Engineer: The target is ribosomal protein bL9 from Gammaproteobacteria: MKVILLEKIKRLGDLGSEVEVKSGYGRNYLIPNSKAVLATPDNLAFFNEKKAEFEKVATDKSLANQERAKTLDGVVVEITAKVSDEGNLYGSLGVGEIVSALAAKQIEVSKQELQLDLGPIRSAGEHEVKVLLNNGEVEAKIIVKVTGE

The starting design is a 71-residue minibinder: SDELRDELFEVAKELYEERLARGEIRPISDVELKIMFRKRYLVAEMNNGGGDPDPENFKRVFRRSLDKLRQ

Backbone model:
């Protein structure tokens, strides 16, 4: 199916691009999430008429996410866990535990915004974790400090 | 119309506050909520040929926008 993008999407295109996508991806993800609309003549005409408004929404969203990223960047959260003699956790810490630790510091981040590049945390020490905002356009880095109990 | 847009913004705020009170989503600023609403309203206008959106359909799809904030 052919769609018009209503925001920049990595690997698909920029705001206002007409792209061909698999129908399931378009109908079940892009369109319901207001990331795209069907590329009908009427939708293309409306988009072109309102292009400045769509661009303003995208700019305002980018600026709001940059502001939020500034407040997140460099934040340190501490998690205490049981560790082996070698400093390994008996299990692992995922995005759920990190969200809880951030919430304890009155910092609200959703699970979908956290990215663990090396997978779940399995050892004590300091771990850099990415917070991805605005579909990955804006990034902050936090430090998760895991301390043995 | 401007009147419907303002009414639907108040509805969007109520939907957001409901989900927040249930602990389902993270809090966002008033600015972020307004940006989310503006985009959804533009899309709703587009889907209605530039005319006023159906309020019940708008509510349904705005709830979907709030799902991005899930904890």
């Amino acid at each position: 199916m052919k769609v018009i993008l209503l925001e920049k999407i990595k690997r698909l295109g920029d705001l206002g691009s007409e792209v061909e996508v698999k129908s399931g991806y378009g109908r079940n993800y892009l369109i319901p999430n207001s990331k795209a609309v069907l590329a009908t003549p009427d939708n293309l005409a409306f988009f072109n008429e309102k292009k400045a408004e769509f661009e303003k929404v995208a700019t305002d969203k980018s600026l709001a996410n940059q502001e939020r990223a500034k407040t997140l960047d460099g934040v340190v959260v501490e998690i205490t866990a049981k560790v082996s003699d070698e400093g390994n956790l008996y299990g692992s810490l995922g995005v759920g535990e990190i969200v809880s630790a951030l919430a304890a510091k009155q910092i609200e981040v959703s699970k979908q915004e956290l990215q663990l590049d090396l997978g779940p945390i399995r050892s004590a020490g300091e771990h850099e974790v990415k917070v991805l905002l605005n579909n990955g356009e804006v990034e902050a880095k936090i430090i998760v400090k895991v301390t043995g109990e | 119309s401007d009147e419907l847009r303002d009414e639907l913004f108040e509805v969007a705020k109520e939907l957001y506050e409901e989900r927040l009170a249930r602990g389902e989503i993270r809090p966002i600023s008033d600015v972020e909520l307004k940006i989310m609403f503006r985009k959804r309203y533009l899309v709703a206008e587009m889907n209605n040929g530039g005319g006023d959106p159906d309020p019940e359909n708008f509510k349904r799809v705005f709830r979907r926008s709030l799902d991005k904030l899930r904890q």

Where do they meet?

Analyst: The structures and binding outcomes here are all computed, not measured. The binder's second helix lies against the target's hydrophobic L6, V37, F46, F54 and V57, with charged residues nearby. Its third helix meets target P32, while a loop and the tail reach the target stretch from E108 to E113.

Engineer: Taking that as the working design, what does L42T/R70N do?

Analyst: Predicted binding is greatly reduced. In helix 2, L42 rests against target E53 and F54. Threonine keeps those neighbours and adds K50, but is smaller and more polar, so it may cover F54 less well. The tail also loses Q71's hydrogen bond to target E108, and either mutation could be responsible.

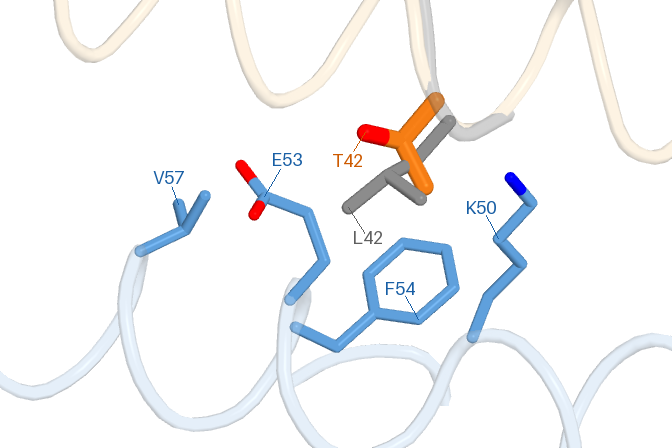
L42T beside target K50, E53 and F54, with the old side chain gray, the new one orange and target residues blue. These views use one predicted model apiece and draw its polar contacts as dashes; a bond that most other predictions lack is treated as absent in the text.

Engineer: And D30E/K39R?

Analyst: It underperforms the working design in silico. Binder position 30 stays off the target. At 39, in helix 2, arginine keeps the salt bridge to target E7 and the hydrogen bond to S34's backbone, but leaves L6 and approaches the positive K61. Lysine may fit better.

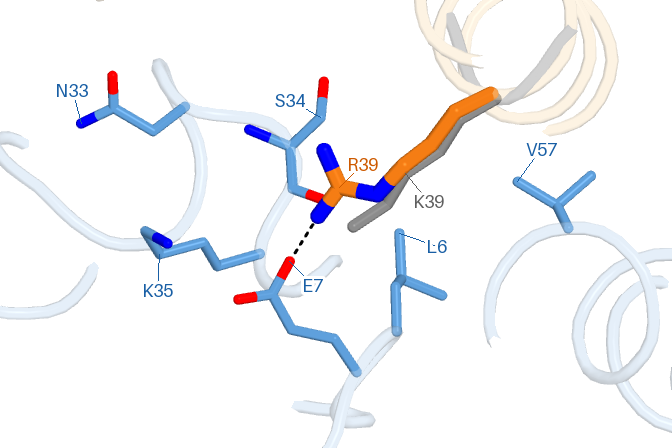
K39R among target L6, E7, S34 and V57.

Engineer: What about E45Q/K68D?

Analyst: Predicted binding is improved, and this becomes the working design. In helix 3, K68 sits near target K35, a like charge. Aspartate plausibly relieves that repulsion, and it grazes target S110 and Q112. Binder position 45 lies against target F46 either way, now without a charge.

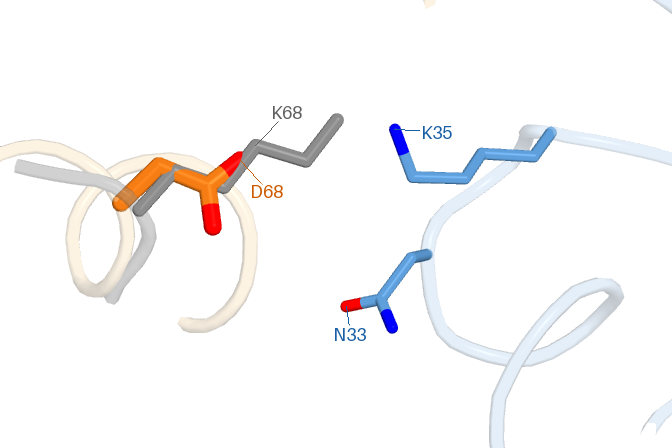
K68D with target N33 and K35.

Engineer: How does M46G/G50L fare?

Analyst: It is predicted to bind far more weakly. Binder M46, in helix 2, nestles among target V37, N43, F46, F47 and F54. Glycine removes that side chain and may loosen the helix, while leucine at 50 may strain the following loop. The variant cannot be placed reliably, so its contacts are unknown.

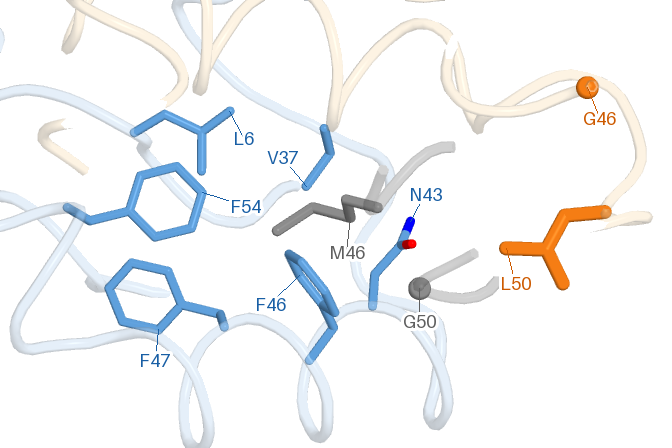
M46G/G50L laid onto the earlier pose, near target V37, F46, F47 and F54.

Engineer: And R40Y/M46T?

Analyst: Predicted binding is essentially unchanged, so the working design stays. Threonine retains only target V37 and F46. Tyrosine at 40, also in helix 2, touches target S34 but lacks arginine's hydrogen bonds to it and P32. Neither those bonds nor methionine's full reach seems essential.

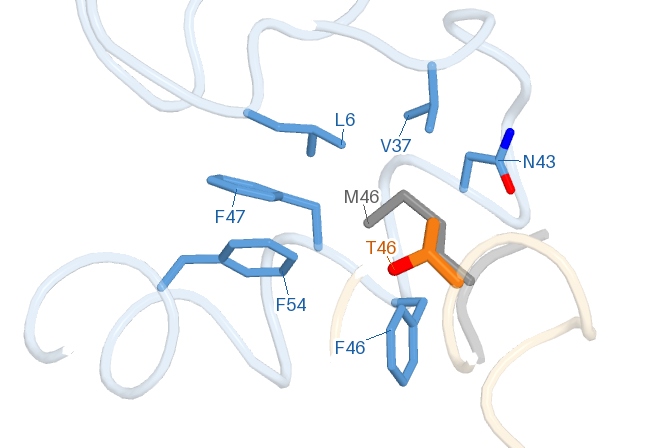
M46T facing target V37, N43, F46 and F54.

Engineer: What happens with K39Y/R40N?

Analyst: The design underperforms by a wide margin in silico, and adopts a different pose. Y39 lies against target F47, K50, K51 and F54, while N40 makes no lasting contact. Losing lysine's links to target E7 and S34 may remove an anchor that positions the helix.

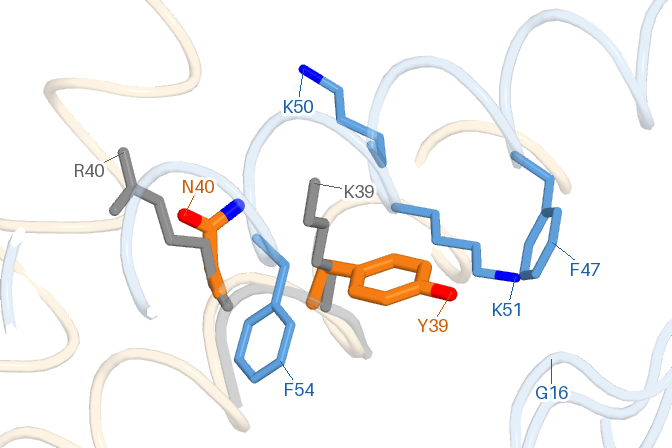
K39Y/R40N, with the old binder laid onto the new pose, near target F47, K50, K51 and F54.

Engineer: And R26Y/R40P?

Analyst: It performs about the same in silico and is not kept. In the binder's loop, R26 pairs with target E113 and leans on E108 and V109, but is close to the positive R68. Tyrosine rests on target S110 instead, perhaps shedding attraction and repulsion together. Proline gives up position 40's contacts.

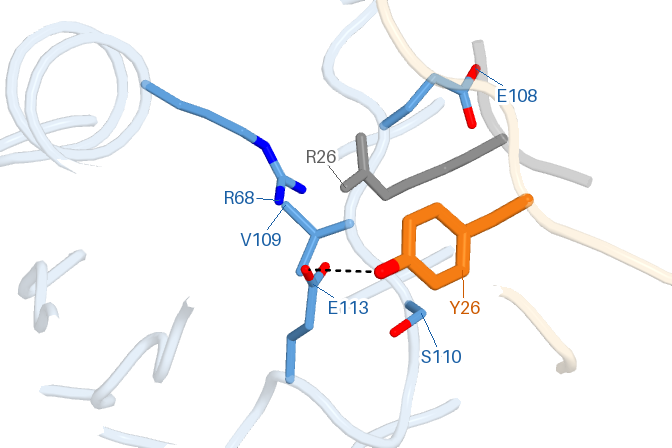
R26Y near target R68, E108, S110 and E113.

Engineer: What does R38K/V61I do?

Analyst: It is predicted to bind more tightly and becomes the working design. In helix 2, R38 is near the like-charged target K56, whereas lysine forms a salt bridge with E53, still touching V57. I61, in helix 3, brushes target S34. Better charge pairing may help, though neither mutation is tested alone.

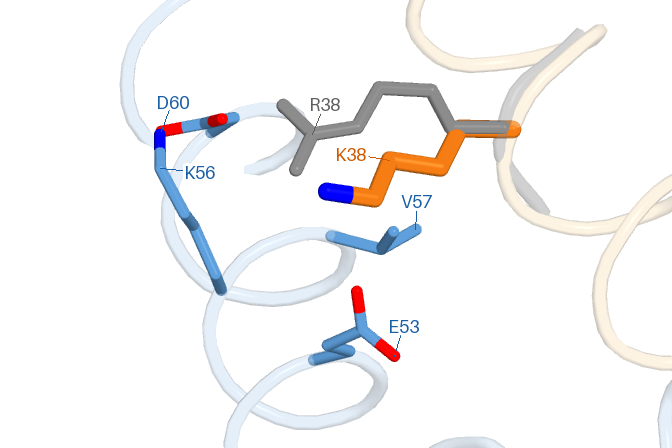
R38K beside target E53, K56, V57 and D60.

Engineer: How about A21K/Q71T?

Analyst: This outperforms the working design in silico and replaces it. Position 21, in helix 1, stays off the interface. At the tail, threonine settles on target V99, where glutamine makes only glancing contacts. Binder D68 also gains hydrogen bonds to target S110 and Q112, suggesting a better seated chain end.

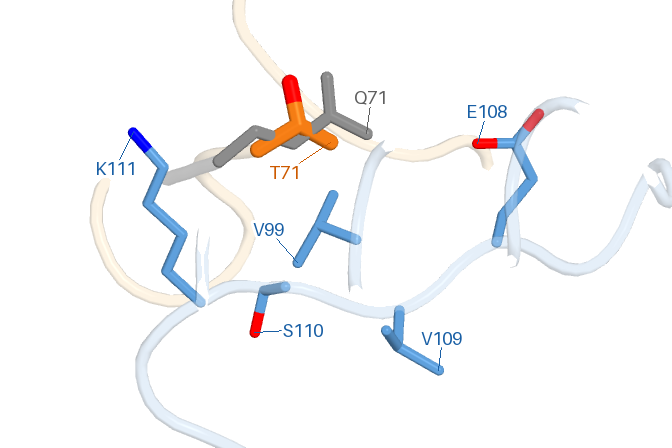
Q71T with target V99 and E108 through K111.

Engineer: And Q45E/T71Q?

Analyst: Predicted binding is reduced. Both mutations restore starting residues. Position 45 still meets target F46, but the tail lets go of target V99, and binder D68 loses its hydrogen bonds. That fits a role for T71, although the restored charge at 45 could also matter.

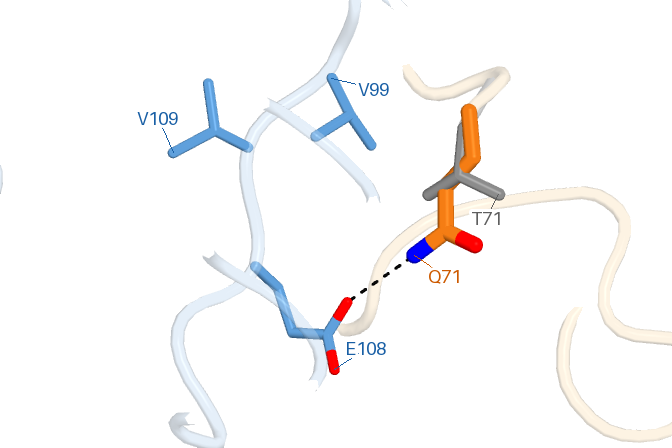
T71Q near target V99, E108 and V109.

Engineer: What comes of R26K/R64Q?

Analyst: Predicted binding is sharply reduced. K26 keeps the salt bridge to target E113 but no longer lies against R68, E108 and V109. In helix 3, Q64 retains target P32 but lacks arginine's hydrogen bond to N33. Binder D68's contacts also go. Since tyrosine at 26 is tolerated in an earlier design, lost arginine packing may not explain everything.

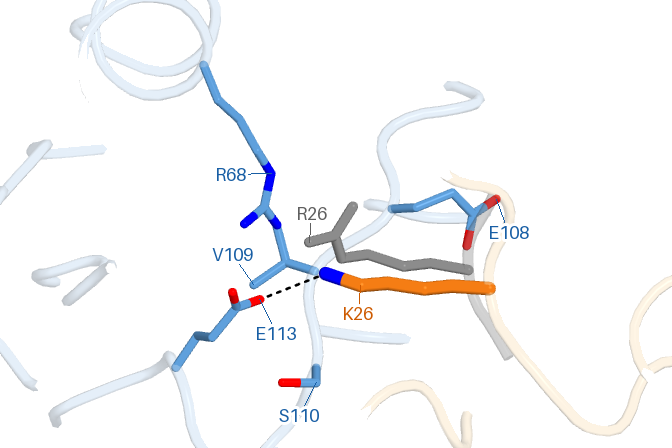
R26K among target R68, E108, V109 and E113.

Engineer: And E32D/I35L?

Analyst: It is predicted to bind more weakly. Both sit in helix 2, where position 32 only skims the target. Leucine keeps isoleucine's contacts with target D60 and K61 and adds V57. Meanwhile binder K39 loses target V57 and binder D68 loses Q112, so the new shape may disturb how the binder sits.

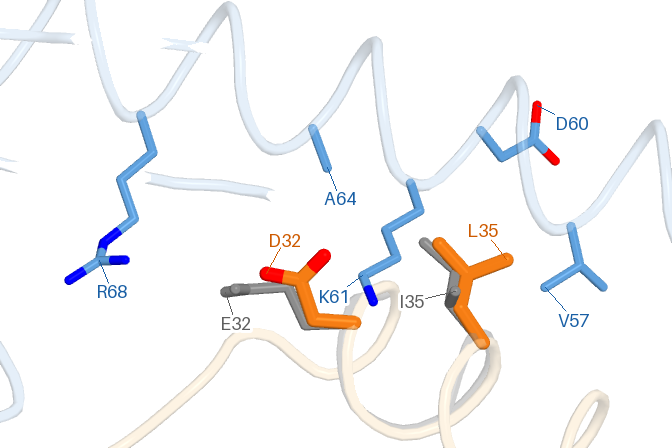
E32D/I35L along target V57, D60, K61, A64 and R68.

Engineer: What about E7R/P27R?

Analyst: Predicted binding is about unchanged, and the working design stands. Binder position 7, in helix 1, has no stable target contact. At loop position 27, arginine trades proline's packing against target E108 for a backbone hydrogen bond to it. Neither new charge finds a salt bridge on the target.

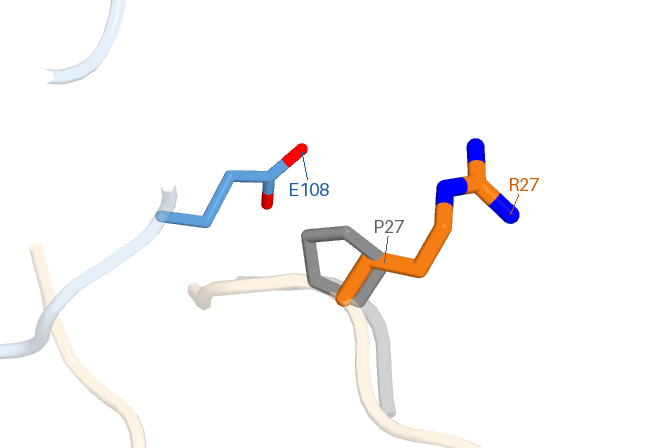
P27R beside target E108.

Engineer: And R26V/R40N?

Analyst: This design underperforms in silico. Valine touches target V109 and S110 but cannot pair with E113, and position 40 is marginal before and after. Tyrosine also lacks that salt bridge, so the cost may lie elsewhere: binder K39 loses target L6, and binder D68 loses Q112.

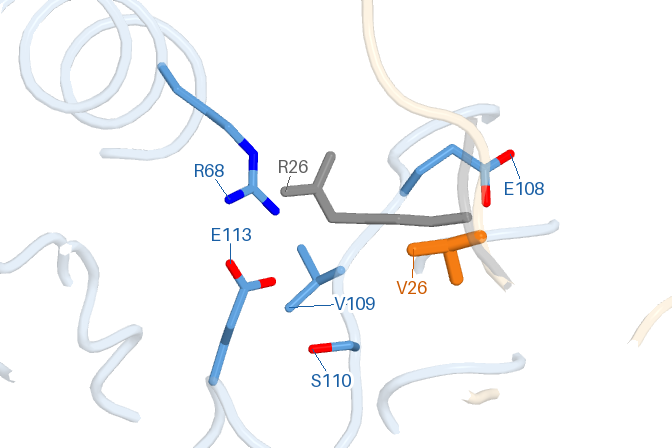
R26V with target R68, V109, S110 and E113.

Engineer: How does V43P/R70L do?

Analyst: It is predicted to bind much more weakly. Tail position 70 keeps its backbone hydrogen bond with target K111. Proline at 43 contacts target L6 more than valine does, but binder K39 loses L6 and binder L42 loses target K50. Lacking an amide hydrogen, proline may distort this part of helix 2, even though it is tolerated at 40.

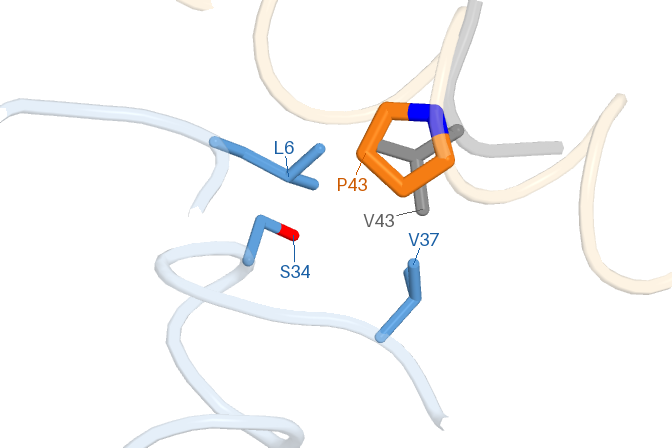
V43P near target L6, S34 and V37.

Engineer: And I61Q/D68G?

Analyst: Predicted binding is reduced. Glycine at 68 preserves the backbone hydrogen bond to target S110 but has no side chain to engage Q112, and may make helix 3 more flexible. Position 61 remains peripheral, shifting from target S34 to P32, though its contribution cannot be separated.

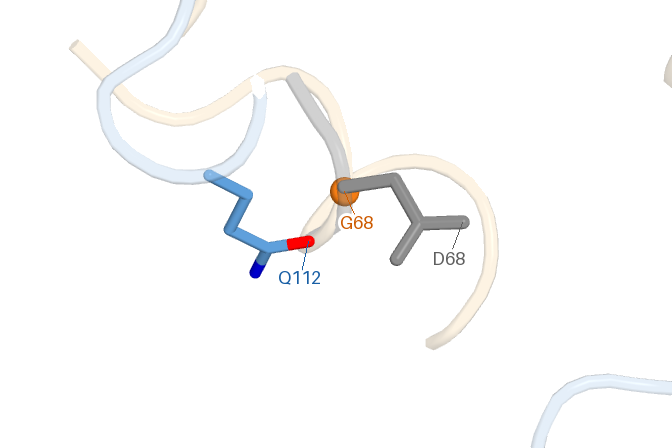
D68G beside target Q112.

Engineer: What does K38E/M46F do?

Analyst: It underperforms the working design in silico. Glutamate at 38 largely withdraws from target V57 and puts a negative charge near the acidic E53 and D60. Phenylalanine keeps methionine's target partners and adds F47, so the charge reversal may be the cost, though the bulkier ring could also fit poorly.

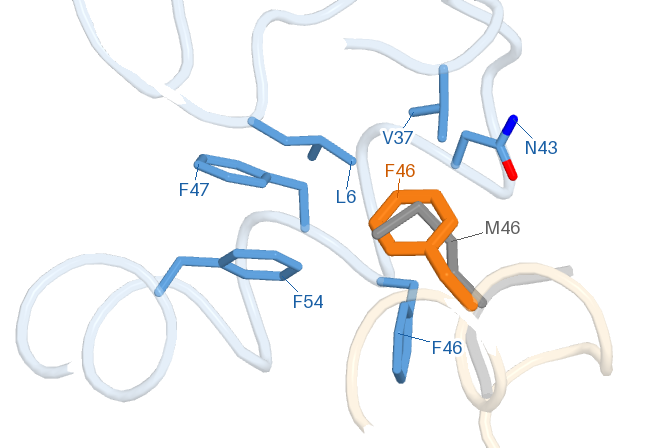
M46F among target V37, N43, F46, F47 and F54.

Engineer: Which design is best overall?

Analyst: The one carrying A21K/R38K/E45Q/V61I/K68D/Q71T. It has a confidently modelled interface and is predicted to bind far more tightly than the start: SDELRDELFEVAKELYEERLKRGEIRPISDVELKIMFKKRYLVAQMNNGGGDPDPENFKRIFRRSLDDLRT

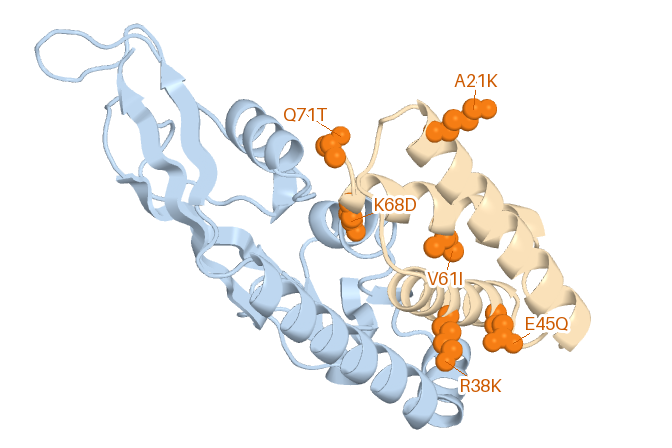
The final complex, with the target pale blue, the binder pale orange and side chains that differ from the start as orange spheres.

Engineer: So what does this target want from a binder?

Analyst: Mutations come in pairs here, so individual roles are inferred. In helix 2, the predictions favor hydrophobic I35, L42 and M46, the last two covering target F46 and F54, although threonine is tolerated at 46. They favor lysine at 39 to reach target E7 and S34, lysine at 38, and neutral glutamine at 45.

Elsewhere they favor binder R64 against target P32 and N33, D68 hydrogen bonding to S110 and Q112, and a compact T71 on V99. Binder position 26 suits arginine or tyrosine, while 40 accepts several side chains. The predictions argue against proline at 43, glycine at 46 or 68, a small polar residue at 42, an aromatic at 39, and a negative charge at 38.